Biochemist: The target is a PCI domain-containing protein from Puccinia triticina: LATATDIAIYTTLCGLAHFDRQQLKDRLIDNLEFRSMLDSEPQLRRILNLFRENKYRGVFEYLKASLPLYQGDLYLAEQTERLMMMIQERAIGQYFGSFSSAQLSKASEVFGWPMDELEQRLVLSICSGHLPAKLDLANAILRAHQPTPRSRLLANVTSSAKKFSMTHRPLSFVLSL

The starting minibinder is: MKKEKIYKFLEDVYEDFFEQYLEALEKYRGSDSSEYIYEIEDYIIILKIIYKLLEKLRKEMEQ

Co-folded model of the target and the binder:
Amino acid sequence: LATATDIAIYTTLCGLAHFDRQQLKDRLIDNLEFRSMLDSEPQLRRILNLFRENKYRGVFEYLKASLPLYQGDLYLAEQTERLMMMIQERAIGQYFGSFSSAQLSKASEVFGWPMDELEQRLVLSICSGHLPAKLDLANAILRAHQPTPRSRLLANVTSSAKKFSMTHRPLSFVLSL
Amino acid sequence: MKKEKIYKFLEDVYEDFFEQYLEALEKYRGSDSSEYIYEIEDYIIILKIIYKLLEKLRKEMEQ
């Protein structure tokens, strides 16, 4: 069932993007219906467990190699890039959230990203407002920081949220954005 | 796997995210904190995806 494959991958990606470790277990890994889908997709179960264990290298290696193979639906494929950014942002936030400063070389090993890709993703995360930090390239470290770029972000979110709320209701009446 | 049971699972996931989305909007209304901005965008993206999955499955069930 082609739809079952889409459900398995994209529900997993949404969980990685938003669920905490317990929710990943309770709502996906151990959920009766989703567990039976994961039985047919054991690598998805594997990356769910790796993410719960903060083993991000294995997660991102799998997703980089495998996501292009799952992109048969044009609409869902379009959202995959945004989901990957969300998953990366969350993993970055989880890793760096406990440090006042962190070495980029160590982070490169943790995520499995070459230094230049790590730096790019950190810049994007800082610019988007997801990571309250400042990048010190001269010393190859990331420092915790409380930037205030919120006026532009607030305008974007308010517009998107208003539009979504005006056009979406619980499942009896849902419009596309 | 029965399509109806899969549909109910996704429906429950959708409803749970939608409730969380509404809660996030209410928190934003009472706060000037920028941290809720990206949370709301995340919910919108997720809800779009789950709704599309429900749509695809519903169409297959109607065959």
């Amino acid at each position: 069932l082609a739809t079952a494959t889409d459900i398995a991958i994209y529900t997993t990606l949404c969980g990685l993007a938003h669920f905490d470790r317990q929710q990943l277990k309770d709502r996906l890994i151990d959920n009766l219906e989703f567990r039976s889908m994961l039985d047919s997709e054991p690598q998805l179960r594997r990356i769910l467990n790796l993410f719960r264990e903060n083993k991000y290298r294995g997660v991102f290696e799998y997703l980089k190699a495998s996501l292009p193979l799952y992109q048969g639906d044009l609409y869902l494929a379009e959202q995959t890039e945004r989901l990957m950014m969300m998953i990366q942002e969350r993993a970055i936030g989880q890793y760096f959230g406990s440090f006042s400063s962190a070495q980029l070389s160590k982070a490169s090993e943790v995520f499995g990203w070459p230094m230049d890709e790590l730096e790019q993703r950190l810049v994007l995360s800082i610019c988007s407002g997801h990571l309250p930090a400042k990048l010190d390239l001269a010393n190859a470290i990331l420092r915790a920081h409380q930037p205030t770029p919120r006026s532009r972000l607030l305008a974007n979110v308010t517009s998107s949220a208003k539009k979504f709320s005006m056009t979406h209701r619980p499942l009896s009446f849902v419009l596309s954005l | 796997m029965k399509k109806e049971k899969i549909y109910k699972f996704l429906e429950d996931v959708y409803e749970d995210f939608f409730e969380q989305y509404l809660e996030a909007l209410e928190k934003y209304r009472g706060s000037d904190s920028s941290e809720y901005i990206y949370e709301i965008e995340d919910y919108i993206i997720i809800l779009k995806i789950i709704y599309k999955l429900l749509e695809k499955l519903r169409k297959e069930m109607e065959q």

Structural biologist: Every structure and outcome here comes from computational prediction, with nothing measured in a lab.

Biochemist: Is the Y21W+K52N+K56T mutant a poorer binder than the starting design?

Structural biologist: Yes, it is predicted to be far poorer. In the binder's first helix, Trp21 loses tyrosine's hydrogen bonds to target Ala161 and Ser165. In the second, Asn52 no longer reaches target Leu76, and uncharged Thr56 forfeits salt bridges to target Asp6 and Asp73. The binder also shifts, so blame is hard to assign.

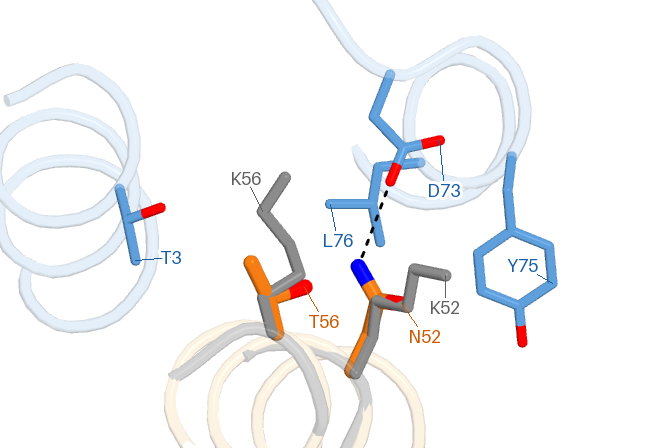
K56T and K52N near target Thr3, Asp73, Tyr75 and Leu76, with the old binder overlaid on the new pose, old side chains gray, new ones orange and target residues blue. These views use one predicted model apiece and draw its polar contacts as dashes; the description keeps to bonds found in a majority of the models.

Biochemist: What does E11N+Y38L+E60D do to affinity?

Structural biologist: Nothing meaningful in the prediction. Binder position 11 has no stable contact either way. On the second helix, Leu38 still rests against target His130 and adds Arg152, while Asp60 preserves glutamate's hydrogen bond to target Thr3. The starting design remains the current lead.

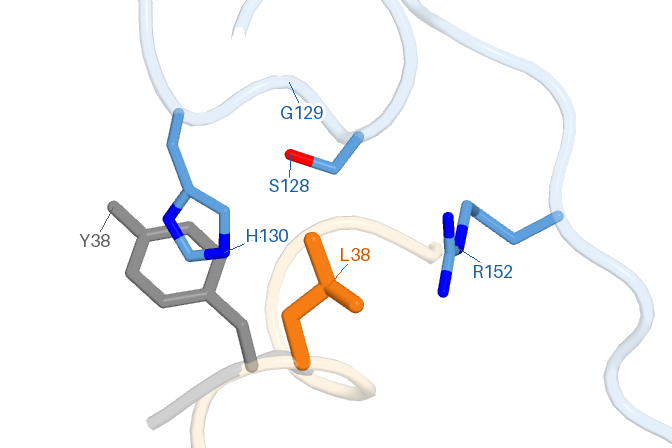
Y38L beside target Ser128, Gly129, His130 and Arg152.

Biochemist: Would E15L+D32E outcompete the current lead?

Structural biologist: Plausibly not; they are predicted to be evenly matched. Binder Glu15 only grazes target Pro170, and leucine makes no lasting contact. Loop position 32 stays clear of the target with either acid, so little seems at stake.

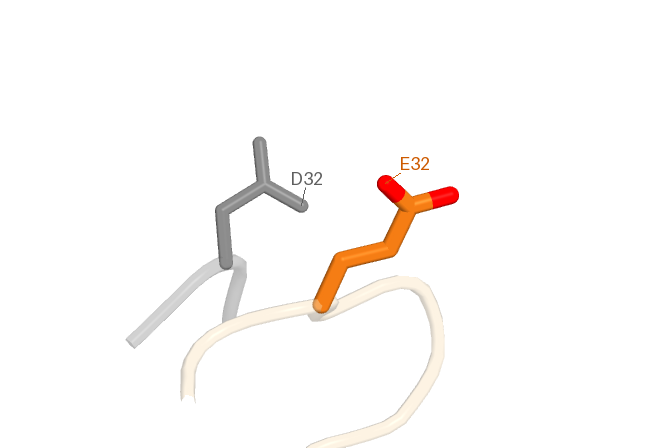
D32E, with the old binder overlaid on the new pose and no target residue near enough to draw.

Biochemist: Is E39D+K52H a poorer binder?

Structural biologist: No, it is predicted to be better. Both edits lie on the second helix. Asp39 meets target His18, where glutamate had no stable contact. His52 keeps lysine's packing on target Tyr75 and Leu76 and adds a hydrogen bond to Asp73, a combination that suits its polar ring. Binder Asp42 also gains a hydrogen bond to His18. Either edit could be responsible, and both enter the current lead.

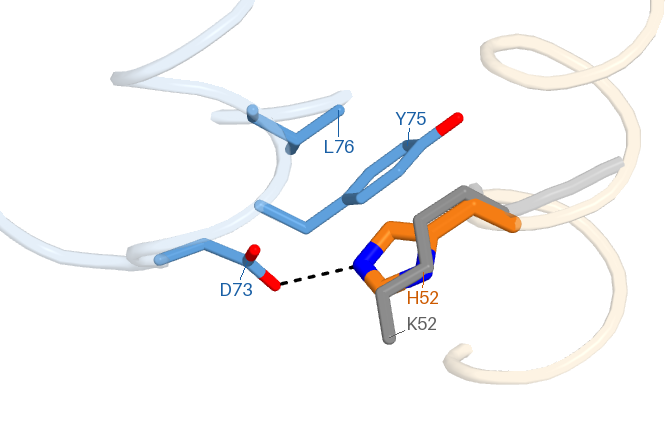
K52H beside target Asp73, Tyr75 and Leu76.

Biochemist: How does E11Y+Y43Q+L47H affect affinity?

Structural biologist: It lowers predicted affinity sharply. Binder Glu11 now lies against target Leu171 and Leu175, and tyrosine loses both. On the second helix, Gln43 scarcely reaches target His18, where tyrosine packed, and His47 gives up leucine's contact with target Phe164. Lost packing may explain the drop, though the binder also moves.

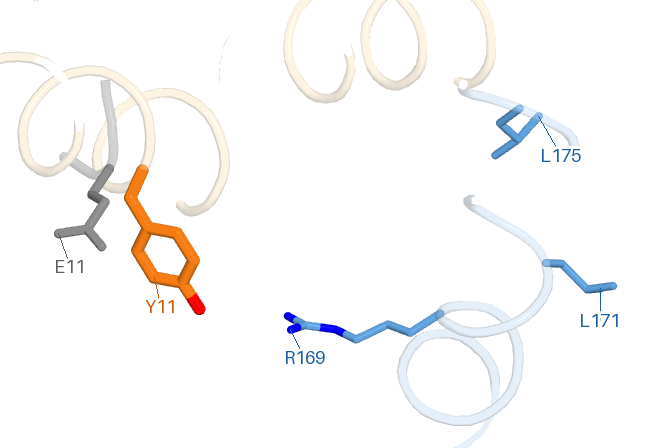
E11Y near target Arg169, Leu171 and Leu175.

Biochemist: Would Y28W+I37K beat the current lead to the target?

Structural biologist: Probably not; the prediction has them level. Binder Trp28 loses tyrosine's hydrogen bonds to target Leu154 and Thr158, and Lys37 abandons isoleucine's packing on target Leu153, Leu154 and Val157. That these losses cost so little suggests this patch is dispensable. Neither edit is kept.

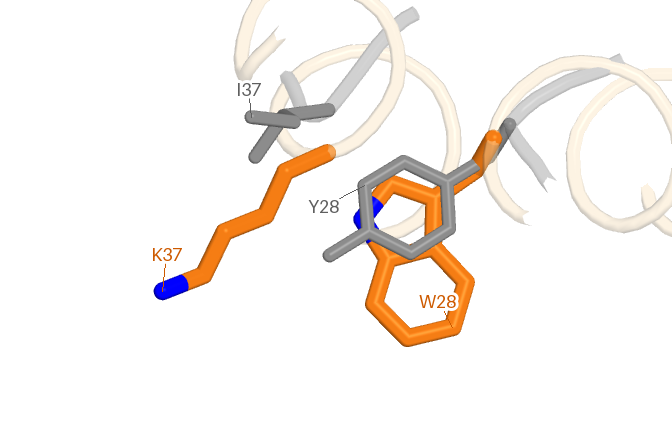
Y28W and I37K, with the old binder overlaid on the new pose and no target residue close enough to show.

Biochemist: Does Y14F+F17W make a poorer binder?

Structural biologist: No, an equivalent one is predicted. On the first helix, Phe14 loses contact with target Leu171. Trp17 still covers target Cys14, His18 and Phe19, adding a hydrogen bond to His18. That site seems to accept a larger aromatic ring, but the current lead stands.

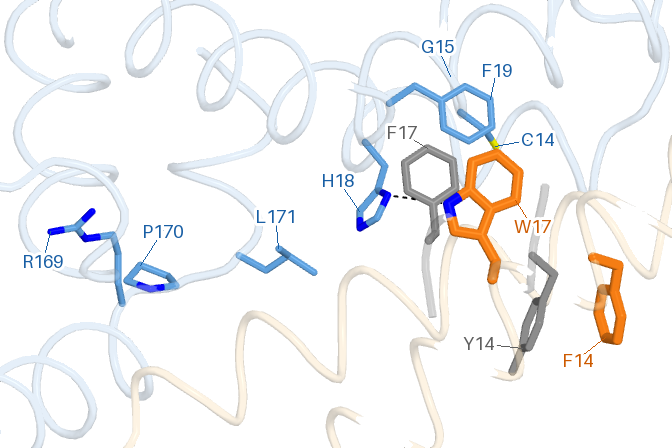
F17W and Y14F with target Cys14, His18, Phe19 and Leu171.

Biochemist: What does Y38N+K56T do to affinity?

Structural biologist: It lowers it, according to the prediction. Binder Asn38 loses tyrosine's packing on target Ser128, His130 and Leu153. Thr56 settles against target Leu1 and Ala2, giving up the salt bridges to Asp6 and Asp73. Both mutants with K56T fare worse, suggesting that this acidic pair wants a positive partner, although the edit never appears alone.

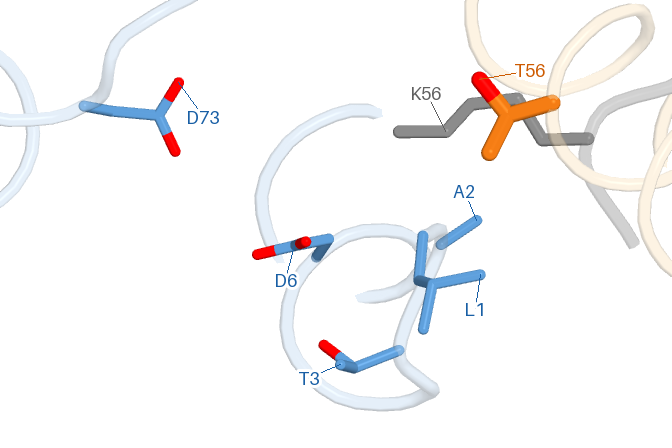
K56T near target Leu1, Ala2, Asp6 and Asp73.

Biochemist: Would F17Q+L47D outcompete the current lead?

Structural biologist: No, it is expected to lose by a wide margin. Binder Gln17 hydrogen-bonds to target His18 but loses the ring's packing on Cys14, His18 and Phe19. Binder Asp47 trades target Phe164 for a hydrogen bond to Ser172. In this shifted pose, polar contacts apparently cannot replace the hydrophobic ones.

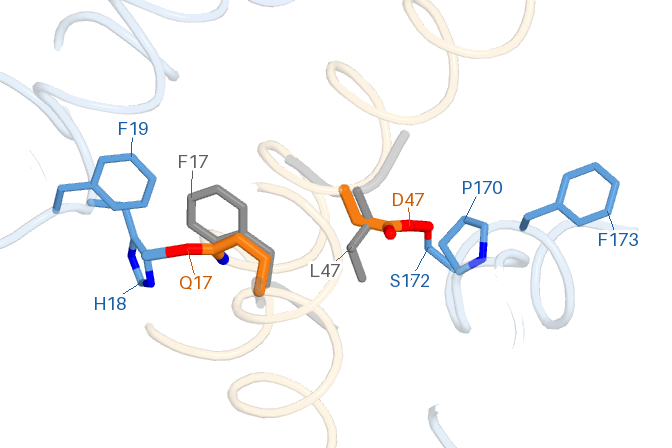
F17Q and L47D near target His18, Phe19 and Ser172, with the old binder overlaid on the new pose.

Biochemist: Is E35K+I37K+L57V a poorer binder?

Structural biologist: No, it is predicted to bind better. On the second helix, Lys35 packs against target Gly129 and His130 and forms a backbone-to-backbone hydrogen bond with Ser128, where glutamate had no stable contact. Lys37 leaves the target's Leu153 patch, and Val57 only brushes target Thr3 and Ile7. The binder repositions, bringing its Lys3 and Ile6 onto target Leu1 and its Gln20 to the His18 backbone. The gain may owe as much to that movement as to any one side chain. All three edits join the current lead.

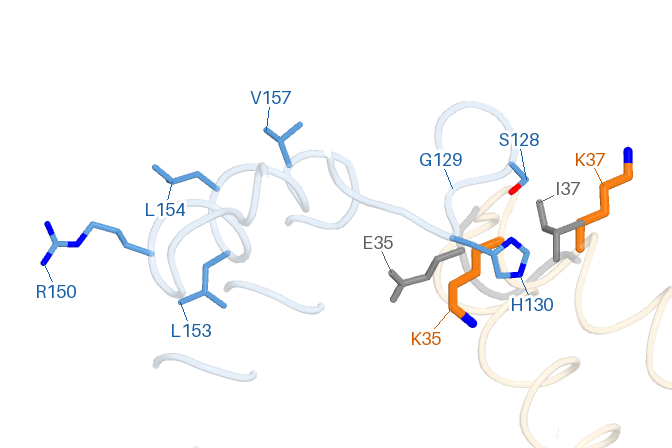
I37K and E35K with target Ser128, Gly129, His130, Leu153 and Val157.

Biochemist: What happens to affinity with D42N+Y43L?

Structural biologist: Predicted affinity holds steady. Midway along the second helix, Asn42 keeps target Met86 but loses the salt bridge to Arg82 and hydrogen bond to His18. Leu43 still packs on His18, without tyrosine's hydrogen bond. Binder Gln20 and Asp39 gain His18 contacts, perhaps compensating. The current lead is unchanged.

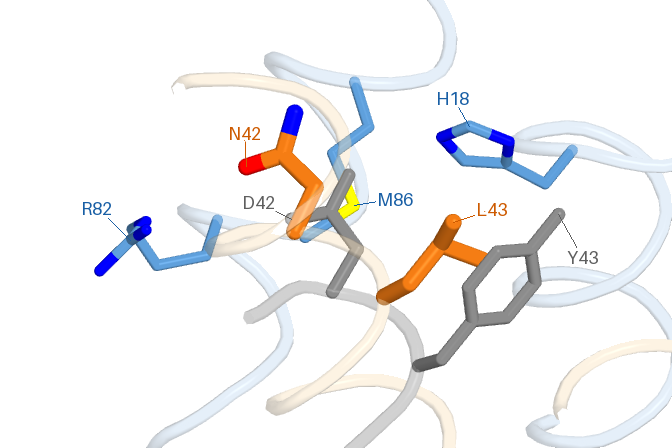
D42N and Y43L beside target His18, Arg82 and Met86.

Biochemist: Would K2R+K48G+I49V win out over the current lead?

Structural biologist: Plausibly not; they look evenly matched in the prediction. Binder position 2 has no stable contact, and position 48 only skims target Tyr75, before and after. The smaller Val49 loses target Leu83 but retains Cys14 and Gln79, which seems sufficient. These edits are set aside.

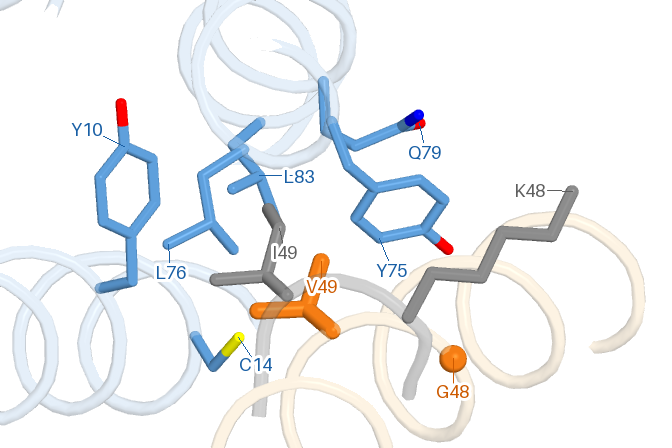
I49V and K48G near target Cys14, Tyr75, Gln79 and Leu83.

Biochemist: Is D42N+I45L+E60A a poorer binder?

Structural biologist: Yes, it is predicted to be poorer. Binder Asn42 replaces the salt bridge to target Arg82 with a hydrogen bond, and Leu45 exchanges target Met86 for Gln79. Near the binder's end, Ala60 loses glutamate's hydrogen bonds to the backbone of target Ala2 and Thr3. Since D42N was tolerated earlier, the other two edits are likelier causes.

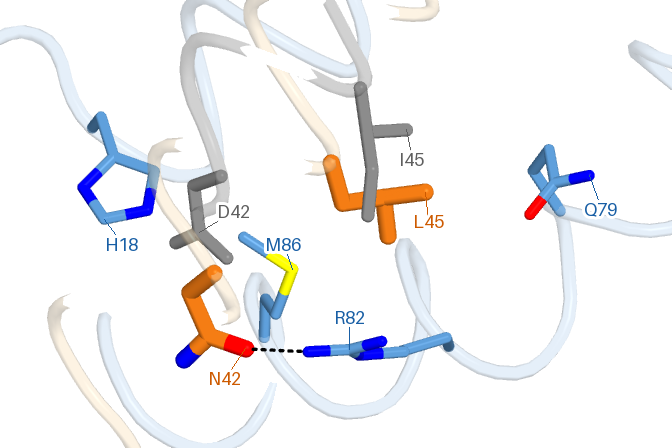
D42N and I45L beside target His18, Gln79, Arg82 and Met86.

Biochemist: What does K5I+D39A+I49M do to affinity?

Structural biologist: Predicted affinity falls. Binder Ile5 still touches target Glu33, but without a complementary charge. Ala39 cannot make the hydrogen bond that aspartate now forms with target His130. Met49 keeps target Cys14 and Leu83 while trading Gln79 for Tyr10. The lost polar interactions may matter, but no edit is isolated.

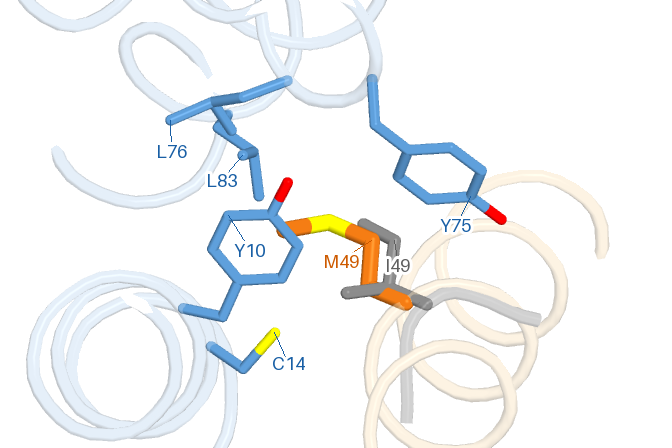
I49M near target Tyr10, Cys14 and Leu83, with the old binder overlaid on the new pose.

Biochemist: Would L10E+V13L+D42I outcompete the current lead?

Structural biologist: No, it is predicted to lose heavily. On the first helix, Glu10 gains a hydrogen bond to target Thr11 but brings a charge against hydrophobic Ile7, while Leu13 makes firmer contact with target Phe19. Binder Ile42 packs on target Ala17 and Met86, dropping the bonds to His18 and Arg82. Asparagine lost those without penalty, so burying Glu10 or making position 42 hydrophobic may be the trouble.

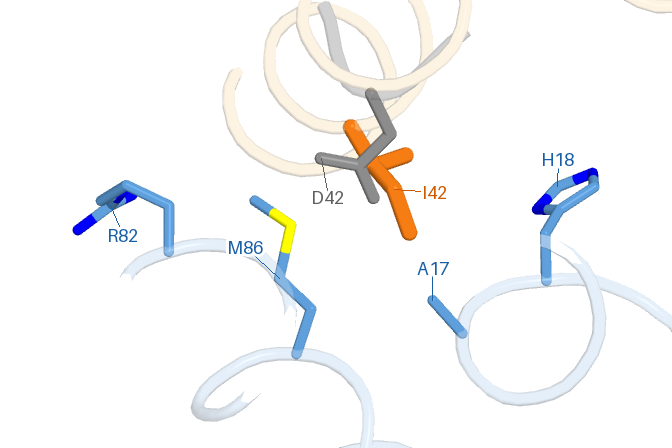
D42I beside target Ala17, His18, Arg82 and Met86.

Biochemist: Is F9E+F17M+Y38H a poorer binder?

Structural biologist: Yes, far poorer in the prediction. Binder Phe9 nestles among target Thr11, Leu28, Asn31 and Phe34; glutamate hydrogen-bonds to Asn31 but loses Thr11 and Leu28, and sits by the like-charged Glu33. Binder Met17 retains only target His18, whereas His38 preserves contact with target Ser128 and His130. Removing both phenylalanine rings is the likely cost.

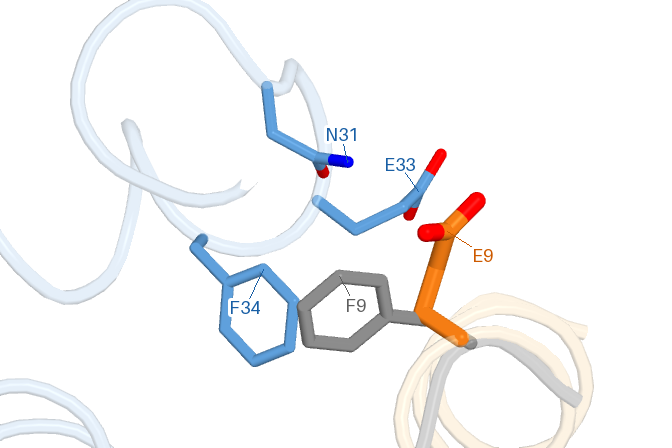
F9E near target Asn31, Glu33 and Phe34, with the old binder overlaid on the new pose.

Biochemist: How does F9Y+Y43Q+E60V change affinity?

Structural biologist: It is predicted to lower it. Binder Tyr9 hydrogen-bonds to the backbone of target Arg27 and reaches Glu33 and Met37, but leaves Thr11 and Leu28. Gln43 keeps the hydrogen bond to target His18 without the packing. Val60, like alanine before it, loses the target's first residues. Any of these could contribute.

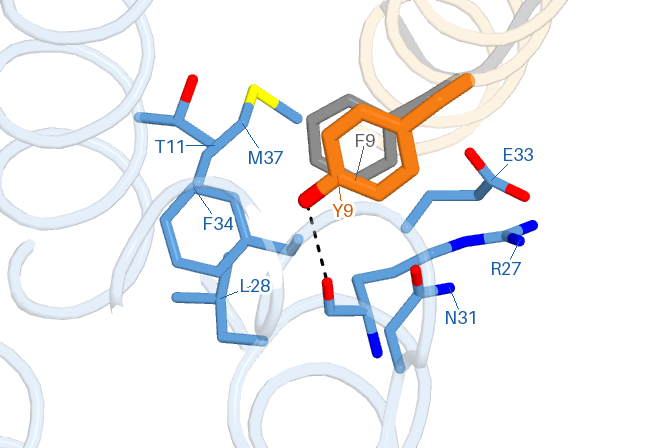
F9Y near target Thr11, Arg27, Leu28, Asn31 and Phe34, with the old binder overlaid on the new pose.

Biochemist: Would Q20E+K35V+I50Y outcompete the current lead?

Structural biologist: No, it is expected to lose badly. Binder Glu20 still bonds to target Gln23 but not to the His18 backbone, perhaps because it lacks glutamine's hydrogen-bond donor. Val35 touches target Ser128 but loses the backbone bond there, along with Gly129 and His130. Tyr50 adds packing on target Thr11 and Cys14, which isoleucine hardly reached, and a hydrogen bond to Thr11, yet its bulk may help displace the binder.

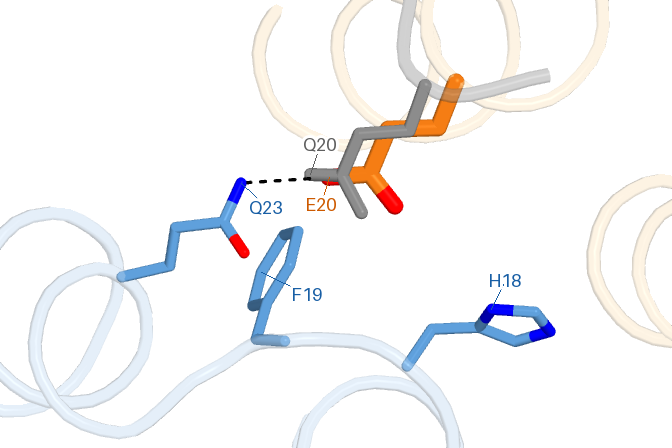
Q20E beside target His18, Phe19 and Gln23.

Biochemist: Which design comes out best overall?

Structural biologist: The one carrying E35K+I37K+E39D+K52H+L57V, predicted to bind far better than the start and with a confidently modelled interface: MKKEKIYKFLEDVYEDFFEQYLEALEKYRGSDSSKYKYDIEDYIIILKIIYHLLEKVRKEMEQ

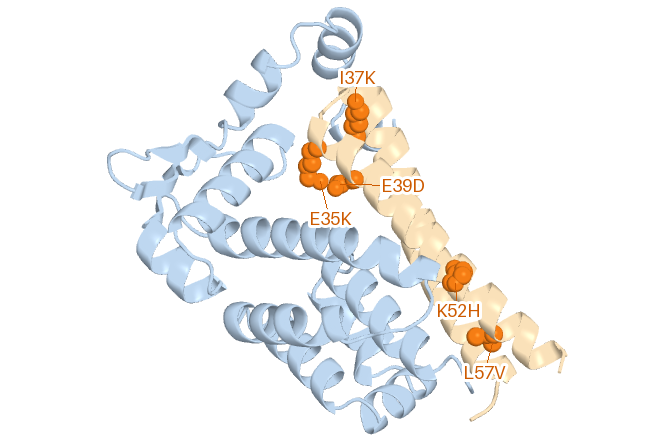
The final complex, with the target pale blue, the binder pale orange and side chains that differ from the start as orange spheres.

Biochemist: What does this target want from a binder?

Structural biologist: The predictions favor a hydrophobic center with polar contacts around it, though the edits came in groups, so individual preferences are inferences. On the binder's first helix, they favor Phe9 against target Leu28 and Phe34, Leu10 against Ile7, and an aromatic residue at 17 over Cys14, His18 and Phe19. On the second, Ile45, Ile46 and isoleucine or valine at 49 cover the surface around target Cys14, Arg82 and Met86. Tyrosine or leucine at 43 suits target His18, with aspartate or asparagine beside it at 42.

Around that center, they favor binder Gln20 at the target's His18 backbone, Lys35 and Asp39 by its Ser128 to His130 stretch, His52 and Lys56 at its Asp73 and Asp6, and an acid at 60 by its Thr3. The target's Leu153 patch appears optional. The changes to avoid are acids at binder positions 9 and 10, losing the ring at 17, and stripping the charge from 56 or 60. In these predictions, a new hydrogen bond seldom makes up for lost hydrophobic packing.